# Nanobody mutations against Deinococcus acyl-CoA-binding protein

The nanobody covered a largely helical face of the acyl-CoA-binding protein from Deinococcus, where tyrosines and aliphatic side chains lay among lysines, with loops at the edges. All structures and binding outcomes here came from computation, and none was measured.

Target sequence: MTPFEQAQLDVKTLTRKPGVPELLQLYALYKQGSLGDVQGDRPRGFDLAGGAKFDAWAALSGTPPEQAQEEYVALVMKLRAAELSVMD

Starting nanobody (VHH): QVQLQESGGGLVQAGGSLRLSCAASGSILNINDTDWDRQAPGKQRELVATILLFDFTLYADSVKGRFTISRDNAKNTVYLQMNSLKPEDTAVYYCNADALVRGQLGRDYWGQGTQVTVSS

A model of the two together, with the target as the first chain:
Amino acid sequence: MTPFEQAQLDVKTLTRKPGVPELLQLYALYKQGSLGDVQGDRPRGFDLAGGAKFDAWAALSGTPPEQAQEEYVALVMKLRAAELSVMD
Amino acid sequence: QVQLQESGGGLVQAGGSLRLSCAASGSILNINDTDWDRQAPGKQRELVATILLFDFTLYADSVKGRFTISRDNAKNTVYLQMNSLKPEDTAVYYCNADALVRGQLGRDYWGQGTQVTVSS
């Protein structure tokens, strides 16, 4: 199993819900690492929160997929480390 | 190798309710996010609702307060509870999920759609 695959399983083991910025960043890094740059237009007629998914992914445009995968792994590790630090 | 199957559509009178299901099957390692989209005749497909990790949900303004997206991870199924339906909600509803199969990059999968028709 690759680190990117393992991190996608590991993130689900967190016991504390990440904040909205971290959730959107996880989404965006996953999409960039899996699909590359966002395609299509920003959704129209959707509320500001709905546009946030598109905007988070679009902000990563130009990032090589392998780099986005590494950043995804690093973010998951950071979130897990923060939970362990609190538990100590 | 991943398949999504929508169900629960049908004909309903205005003010009524329907619950749509999107069941995912195949060699699935992980599902990241799931969206419900809809497309009315002659219209562009539009995002209706999304559910992210940790059940974080987002809704289109036109359905907020009336529709609820939810998930049952044990069944790999996402639901769309649609209340207070209006004729303007008439469309084919599609689910879309980002799913991971071991040894592959994640990708978007789409169901074939389920028709929802709301009569006056």

Residues are numbered sequentially along each chain, without an antibody numbering scheme. At the start, the binder's CDR1 lay along target L9, K12, Y27 and Y30, CDR2 ran from target V11 and L23 across to A49 and K53, and CDR3 met target E5, Y30, K31 and S34. Mutations always refer to the binder. Each design was made from, and compared with, the best one so far, called the parent.

Design 1. The L52K variant, in CDR2, was predicted to bind the target more loosely. The leucine had rested against target K53. Lysine gained a salt bridge to target D47 but put a positive charge beside K53, which lost its salt bridge to binder D35. Repulsion probably outweighed the new pairing, and the parent stayed.

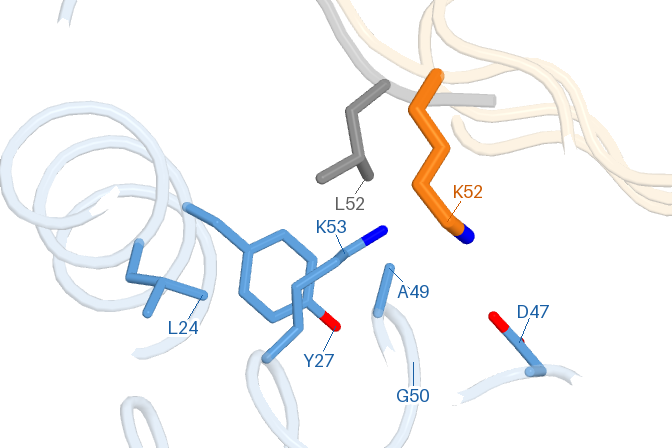
L52K near target D47 and K53, with the old side chain gray, the new one orange and target residues blue. Here and below, any dashes link polar atoms that lie close in one sampled model; only those that persist from model to model count as bonds in the text.

Design 2. With N32Y in CDR1 and R107L in CDR3, predicted binding came out weaker than for the parent. Tyrosine lay against target Y30, as asparagine had, and position 107 stayed peripheral. Binder L29 lost target L9 and binder I31 lost its backbone hydrogen bond to target K12, suggesting a shift in CDR1.

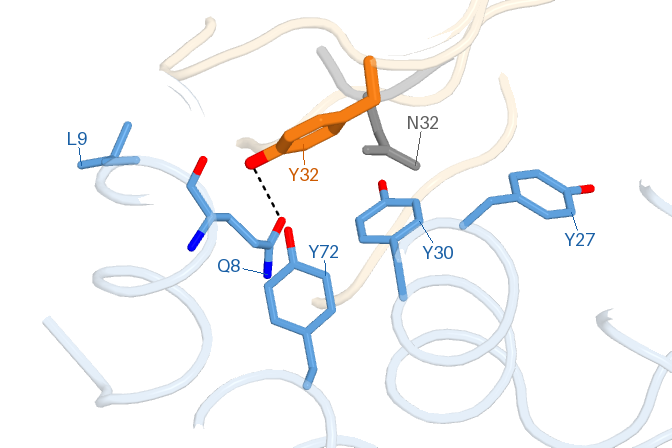
N32Y with target Y27, Y30 and Y72.

Design 3. Carrying L53P in CDR2 and R102Q in CDR3, the binder was expected to attach less firmly. Proline gave up the leucine's hydrophobic contact with target V11 and only grazed L23, and binder I31 again lost its bond to target K12. Position 102 was marginal either way, making the proline the likelier cause.

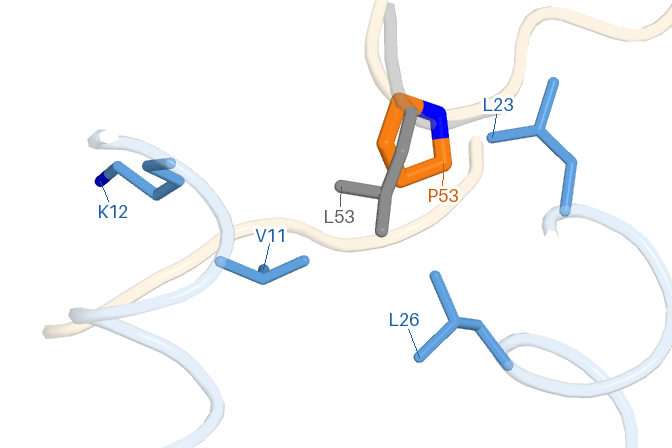
L53P with target V11, K12 and L23.

Design 4. With T50W, L52K and Y59H, all in CDR2, the modelled binder gripped the target far worse. No reliable pose emerged, so the new contacts were unknown. T50 had hydrogen-bonded to target K53, and a bulky ring plus a positive charge may have been too much beside that lysine.

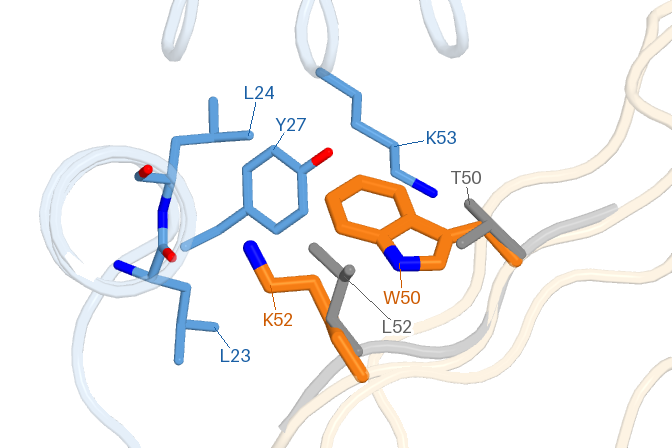
T50W and L52K with target Y27 and K53.

Design 5. When L58K in CDR2 and G103A in CDR3 were made, predicted binding was much poorer. Lysine kept the leucine's contact with target A49. Alanine lost the glycine's backbone hydrogen bond to target E5, and binder L105 left target S34. The loop may have needed glycine's flexibility, though the mutations were not separated.

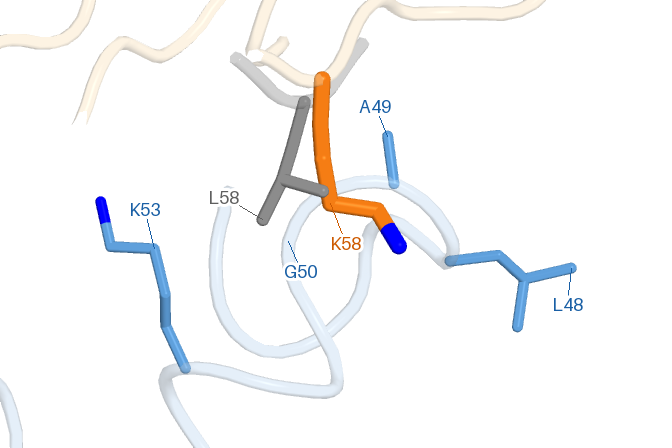
L58K with target L48, A49 and K53.

Design 6. The variant with N32E in CDR1 and D98L in CDR3 was predicted to bind more tightly. Glutamate stayed against target Y30 and also reached Y72, hydrogen-bonding to it. Leucine gave up the aspartate's salt bridge to target K31 but lay against Y30, K31, S34 and L35, with a backbone hydrogen bond to Y30. The ring and aliphatic chains there plausibly suited a nonpolar partner. This design became the parent.

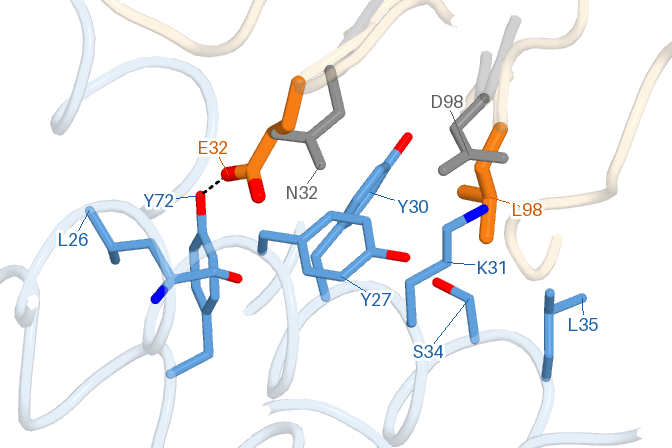
D98L and N32E with target Y30, K31, S34, L35 and Y72.

Design 7. With L29F and E32Y in CDR1 and L98D in CDR3, computed binding came out weaker than for the parent. Phenylalanine added target M1 to the leucine's E5 and L9. Tyrosine traded the hydrogen bond to target Y72 for bonds to the backbone of L26 and Y27. Aspartate regained the K31 salt bridge but lost target S34 and L35. None of these mutations was carried forward from this design.

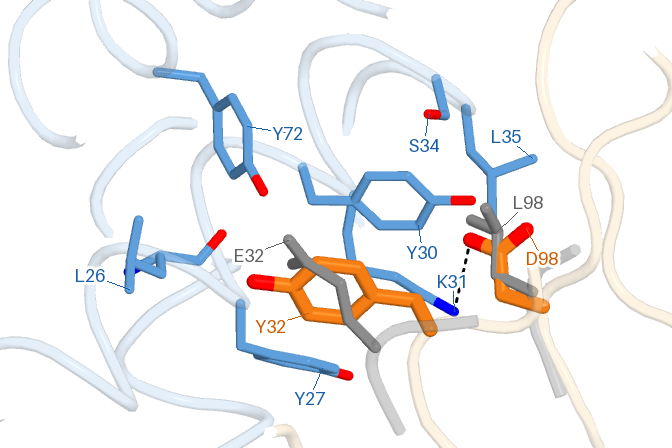
E32Y and L98D with target L26, Y27, Y30, K31 and Y72.

Design 8. Carrying L29F alone, the binder was expected to attach more firmly. The ring kept target E5 and L9 and added Q8, probably covering that helix more fully than leucine could. The gain came although binder D108 lost its salt bridge to target K31, and it pointed to E32Y, L98D or both as the cost in design 7. This became the parent.

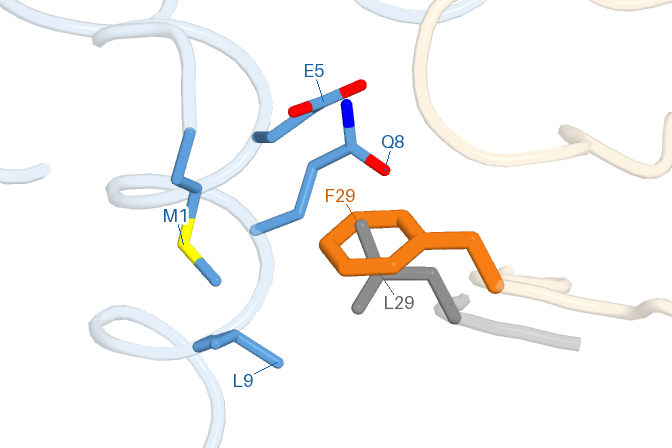
L29F with target M1, E5, Q8 and L9.

Design 9. With F29Y in CDR1 and F54V in CDR2, the modelled grip on the target was far worse. Tyrosine kept target L9 but lost E5 and Q8. F54 had nestled among target V11, L14, K17, P18 and L23, of which valine reached only K17 and L23. Both sites lost coverage, so either could have been responsible.

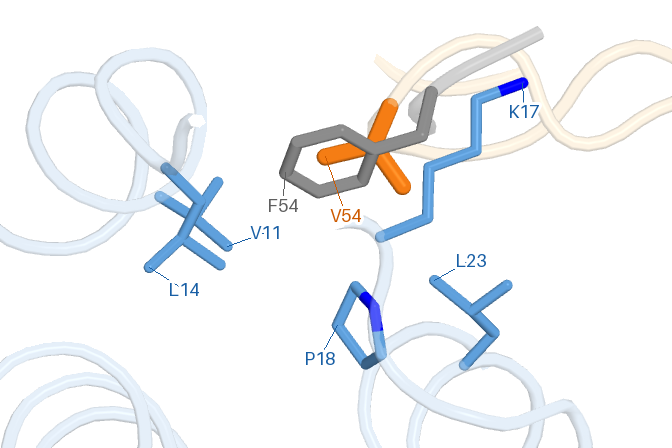
F54V with target V11, L14, K17, P18 and L23.

Design 10. When E32N, L98D and R102S were made, predicted binding was much poorer. The first two reversed design 6, giving up target Y72, S34 and L35, while serine lost the arginine's contact with target M1. Salt bridges from binder D98 and D108 to target K31 evidently did not compensate.

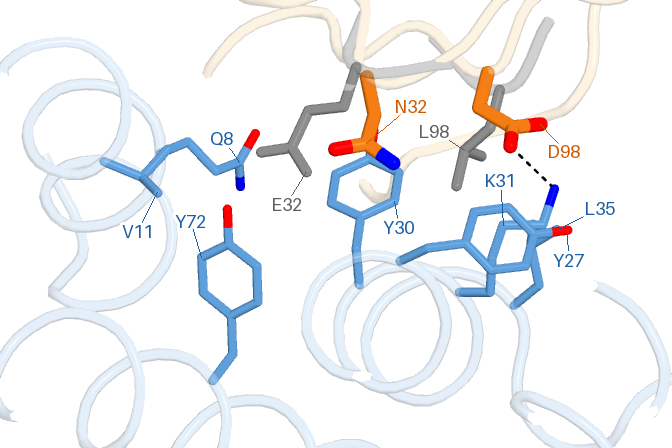
L98D and E32N with target Y30, K31, L35 and Y72.

Design 11. The variant with D33N in CDR1 and L52R in CDR2 was predicted to bind far more loosely. It had no dependable pose. In the parent, D33 had paired with target K31, and L52 had touched target Y27 and K53. Removing an acid and adding a base near these lysines may have caused repulsion, consistent with designs 1 and 4.

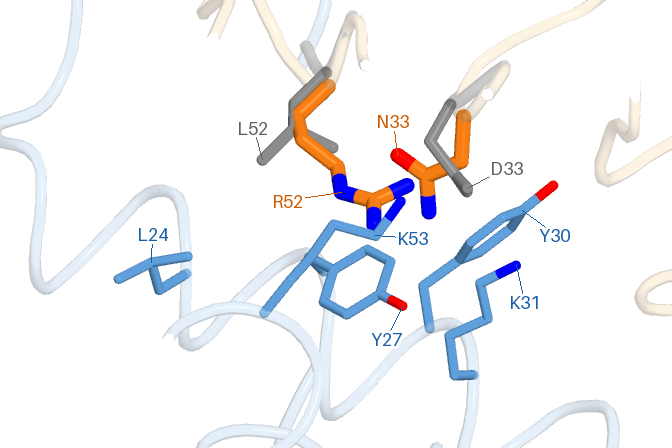
D33N and L52R, laid onto the parent's pose, with target Y27, K31 and K53.

Design 12. With F54I in CDR2 and D108P in CDR3, computed binding came out much weaker than for the parent. Isoleucine held target K17 and P18 but lost V11, L14 and L23, and binder F29 and N30 both left target Q8. D108 had been marginal in this parent, although proline could have distorted its loop.

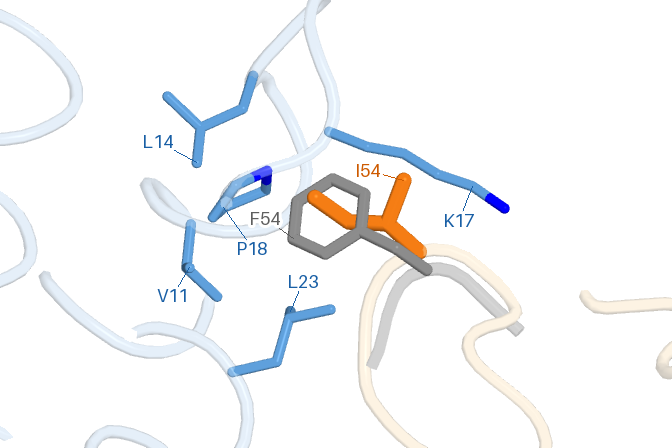
F54I with target V11, L14, K17, P18 and L23.

Design 13. Carrying F54R and Y59T in CDR2 and L105E in CDR3, the binder was expected to attach far less firmly. Arginine abandoned the phenylalanine's hydrophobic contacts, lying against target K12 and hydrogen-bonding to the L14 backbone instead. Positions 59 and 105 had only brushed the target, so the vacated patch was the likeliest explanation.

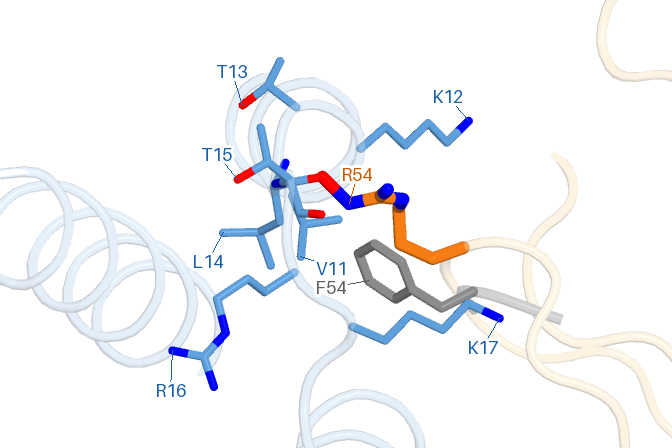
F54R with target V11, K12, L14 and K17.

Design 14. With N30R and I31L in CDR1 and L100M in CDR3, the modelled binder gripped far worse. N30 had hydrogen-bonded to target Q8, K12 and Y30. Arginine lost those bonds and brought like charge close to K12, a probable penalty. Position 31 lost its faint contact, methionine met target Q8 instead of Y30, and binder E32 lost its bond to target Y72.

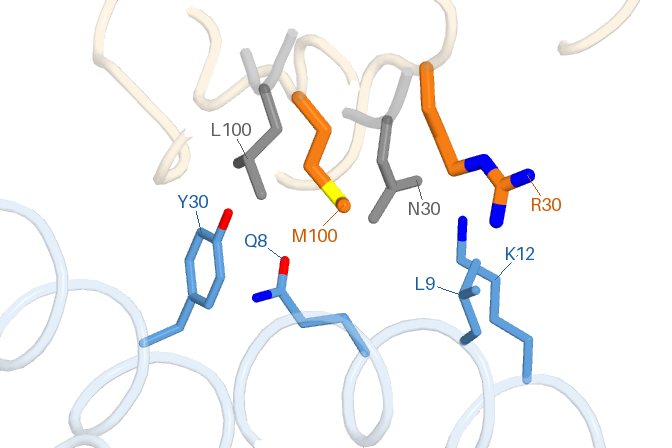
N30R and L100M with target Q8, K12 and Y30, the old binder laid onto the new pose.

Design 15. When L98W was made in CDR3, predicted binding was much poorer. Tryptophan kept all the leucine's contacts and added a hydrogen bond to target S34, so its own contacts did not explain the drop. Binder N30 lost its backbone bond to target Y30 and binder R102 left target M1, hinting that the larger ring displaced the loops.

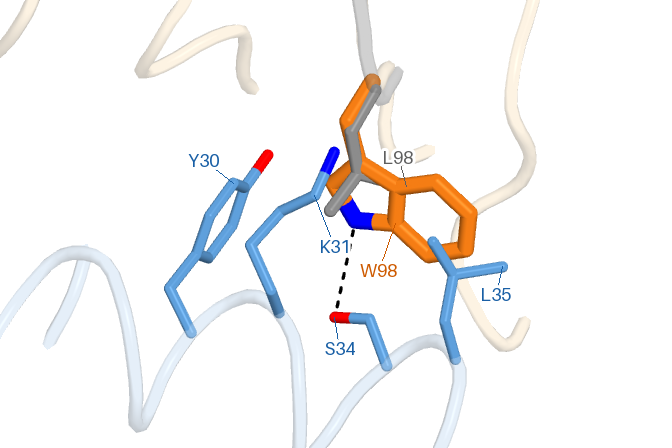
L98W with target Y30, K31, S34 and L35.

Design 16. The variant with F29L and D33A in CDR1 and R102P in CDR3 was predicted to bind more loosely. Leucine lost target Q8, undoing design 8. Alanine kept target Y27 but could not pair with K31, and proline lost target M1. The reversal at position 29 probably contributed.

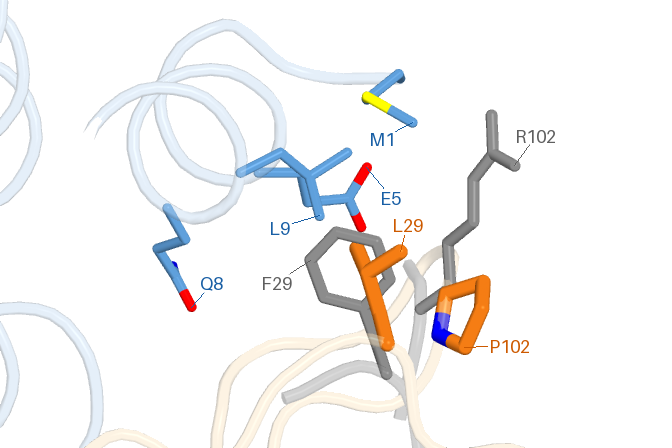
F29L and R102P with target M1, E5, Q8 and L9.

Design 17. With D33A in CDR1 and L100S and Q104H in CDR3, computed binding came out stronger than for the parent. Alanine again kept target Y27 without the K31 salt bridge. Serine largely released target Y30, and histidine only grazed target E5. Elsewhere, binder F29 gained target M1, F56 gained L24, and L98 gained Y27 while losing S34 and its backbone bond to Y30. Smaller side chains may have let the loops settle differently, but no single mutation could be credited. This became the parent.

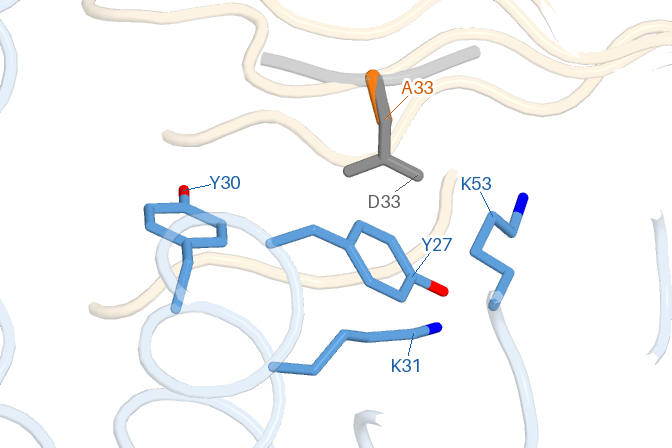
D33A with target Y27, Y30 and K31.

Design 18. Carrying F56W in CDR2 and L98I in CDR3, the binder was expected to attach less firmly. Tryptophan kept target V20 and L23 but lost L24, and isoleucine exchanged target Y27 for L35. CDR3 also lost its hold on target S34 and its salt bridge to K31. Both replacements were hydrophobic, suggesting that shape mattered.

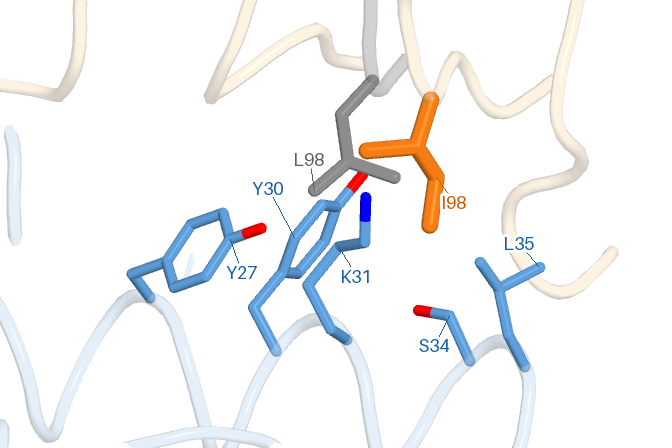
L98I with target Y27, Y30, K31, S34 and L35.

Design 19. With F54M in CDR2, the modelled binder gripped the target about the same. Methionine kept target L14, K17 and P18 and exchanged V11 for L23. A long, flexible, nonpolar chain could apparently stand in for the ring, but it brought no clear gain and the parent stayed.

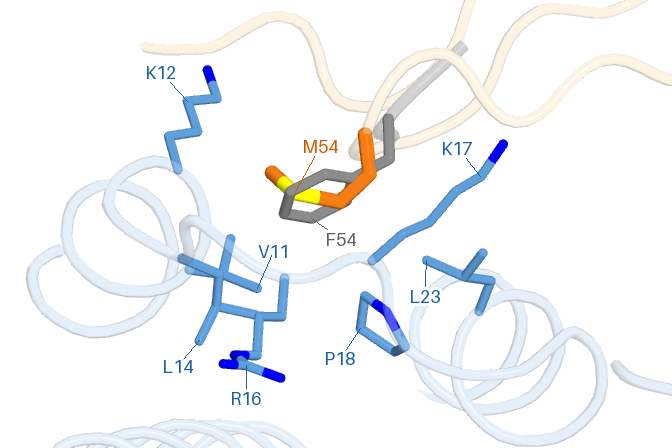
F54M with target V11, L14, K17, P18 and L23.

The best overall was design 17, which carried L29F, N32E, D33A, D98L, L100S and Q104H. It had a confidently modelled interface and was predicted to bind far better than the starting nanobody.

Final sequence: QVQLQESGGGLVQAGGSLRLSCAASGSIFNIEATDWDRQAPGKQRELVATILLFDFTLYADSVKGRFTISRDNAKNTVYLQMNSLKPEDTAVYYCNALASVRGHLGRDYWGQGTQVTVSS

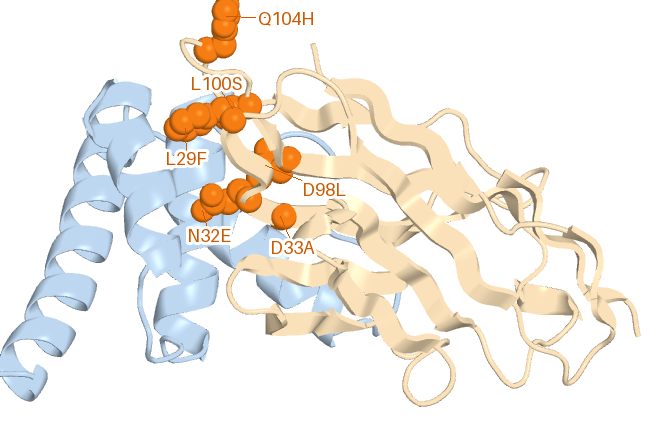
The final complex, with the target pale blue, the binder pale orange and side chains that differ from the start as orange spheres.

For this target, the predictions favored well-fitted nonpolar side chains supported by hydrogen bonds. Phenylalanine at binder position 29, over target E5, Q8 and L9, was the one gain traced to a single mutation. Position 54 suited phenylalanine or methionine against target L14, K17 and P18, flanked by binder L53 on target V11 and F56 on target V20, L23 and L24. Around target Y30, the favored pair was leucine at 98 and glutamate at 32, the latter bonded to target Y72. The final design also retained polar links from binder N30 to target Q8 and K12, from D35 and T50 to target K53, and from G103 to target E5. Salt bridges to target K31 from positions 33 and 98 were dispensable.

The predictions disfavored lysine at 52, near target K53, and tryptophan at 98, each tested alone. With less certainty, since they came alongside other mutations, they also argued against arginine at 30 or 52, valine, isoleucine or arginine at 54, proline at 53, tryptophan at 50 or 56, and replacing the glycine at 103.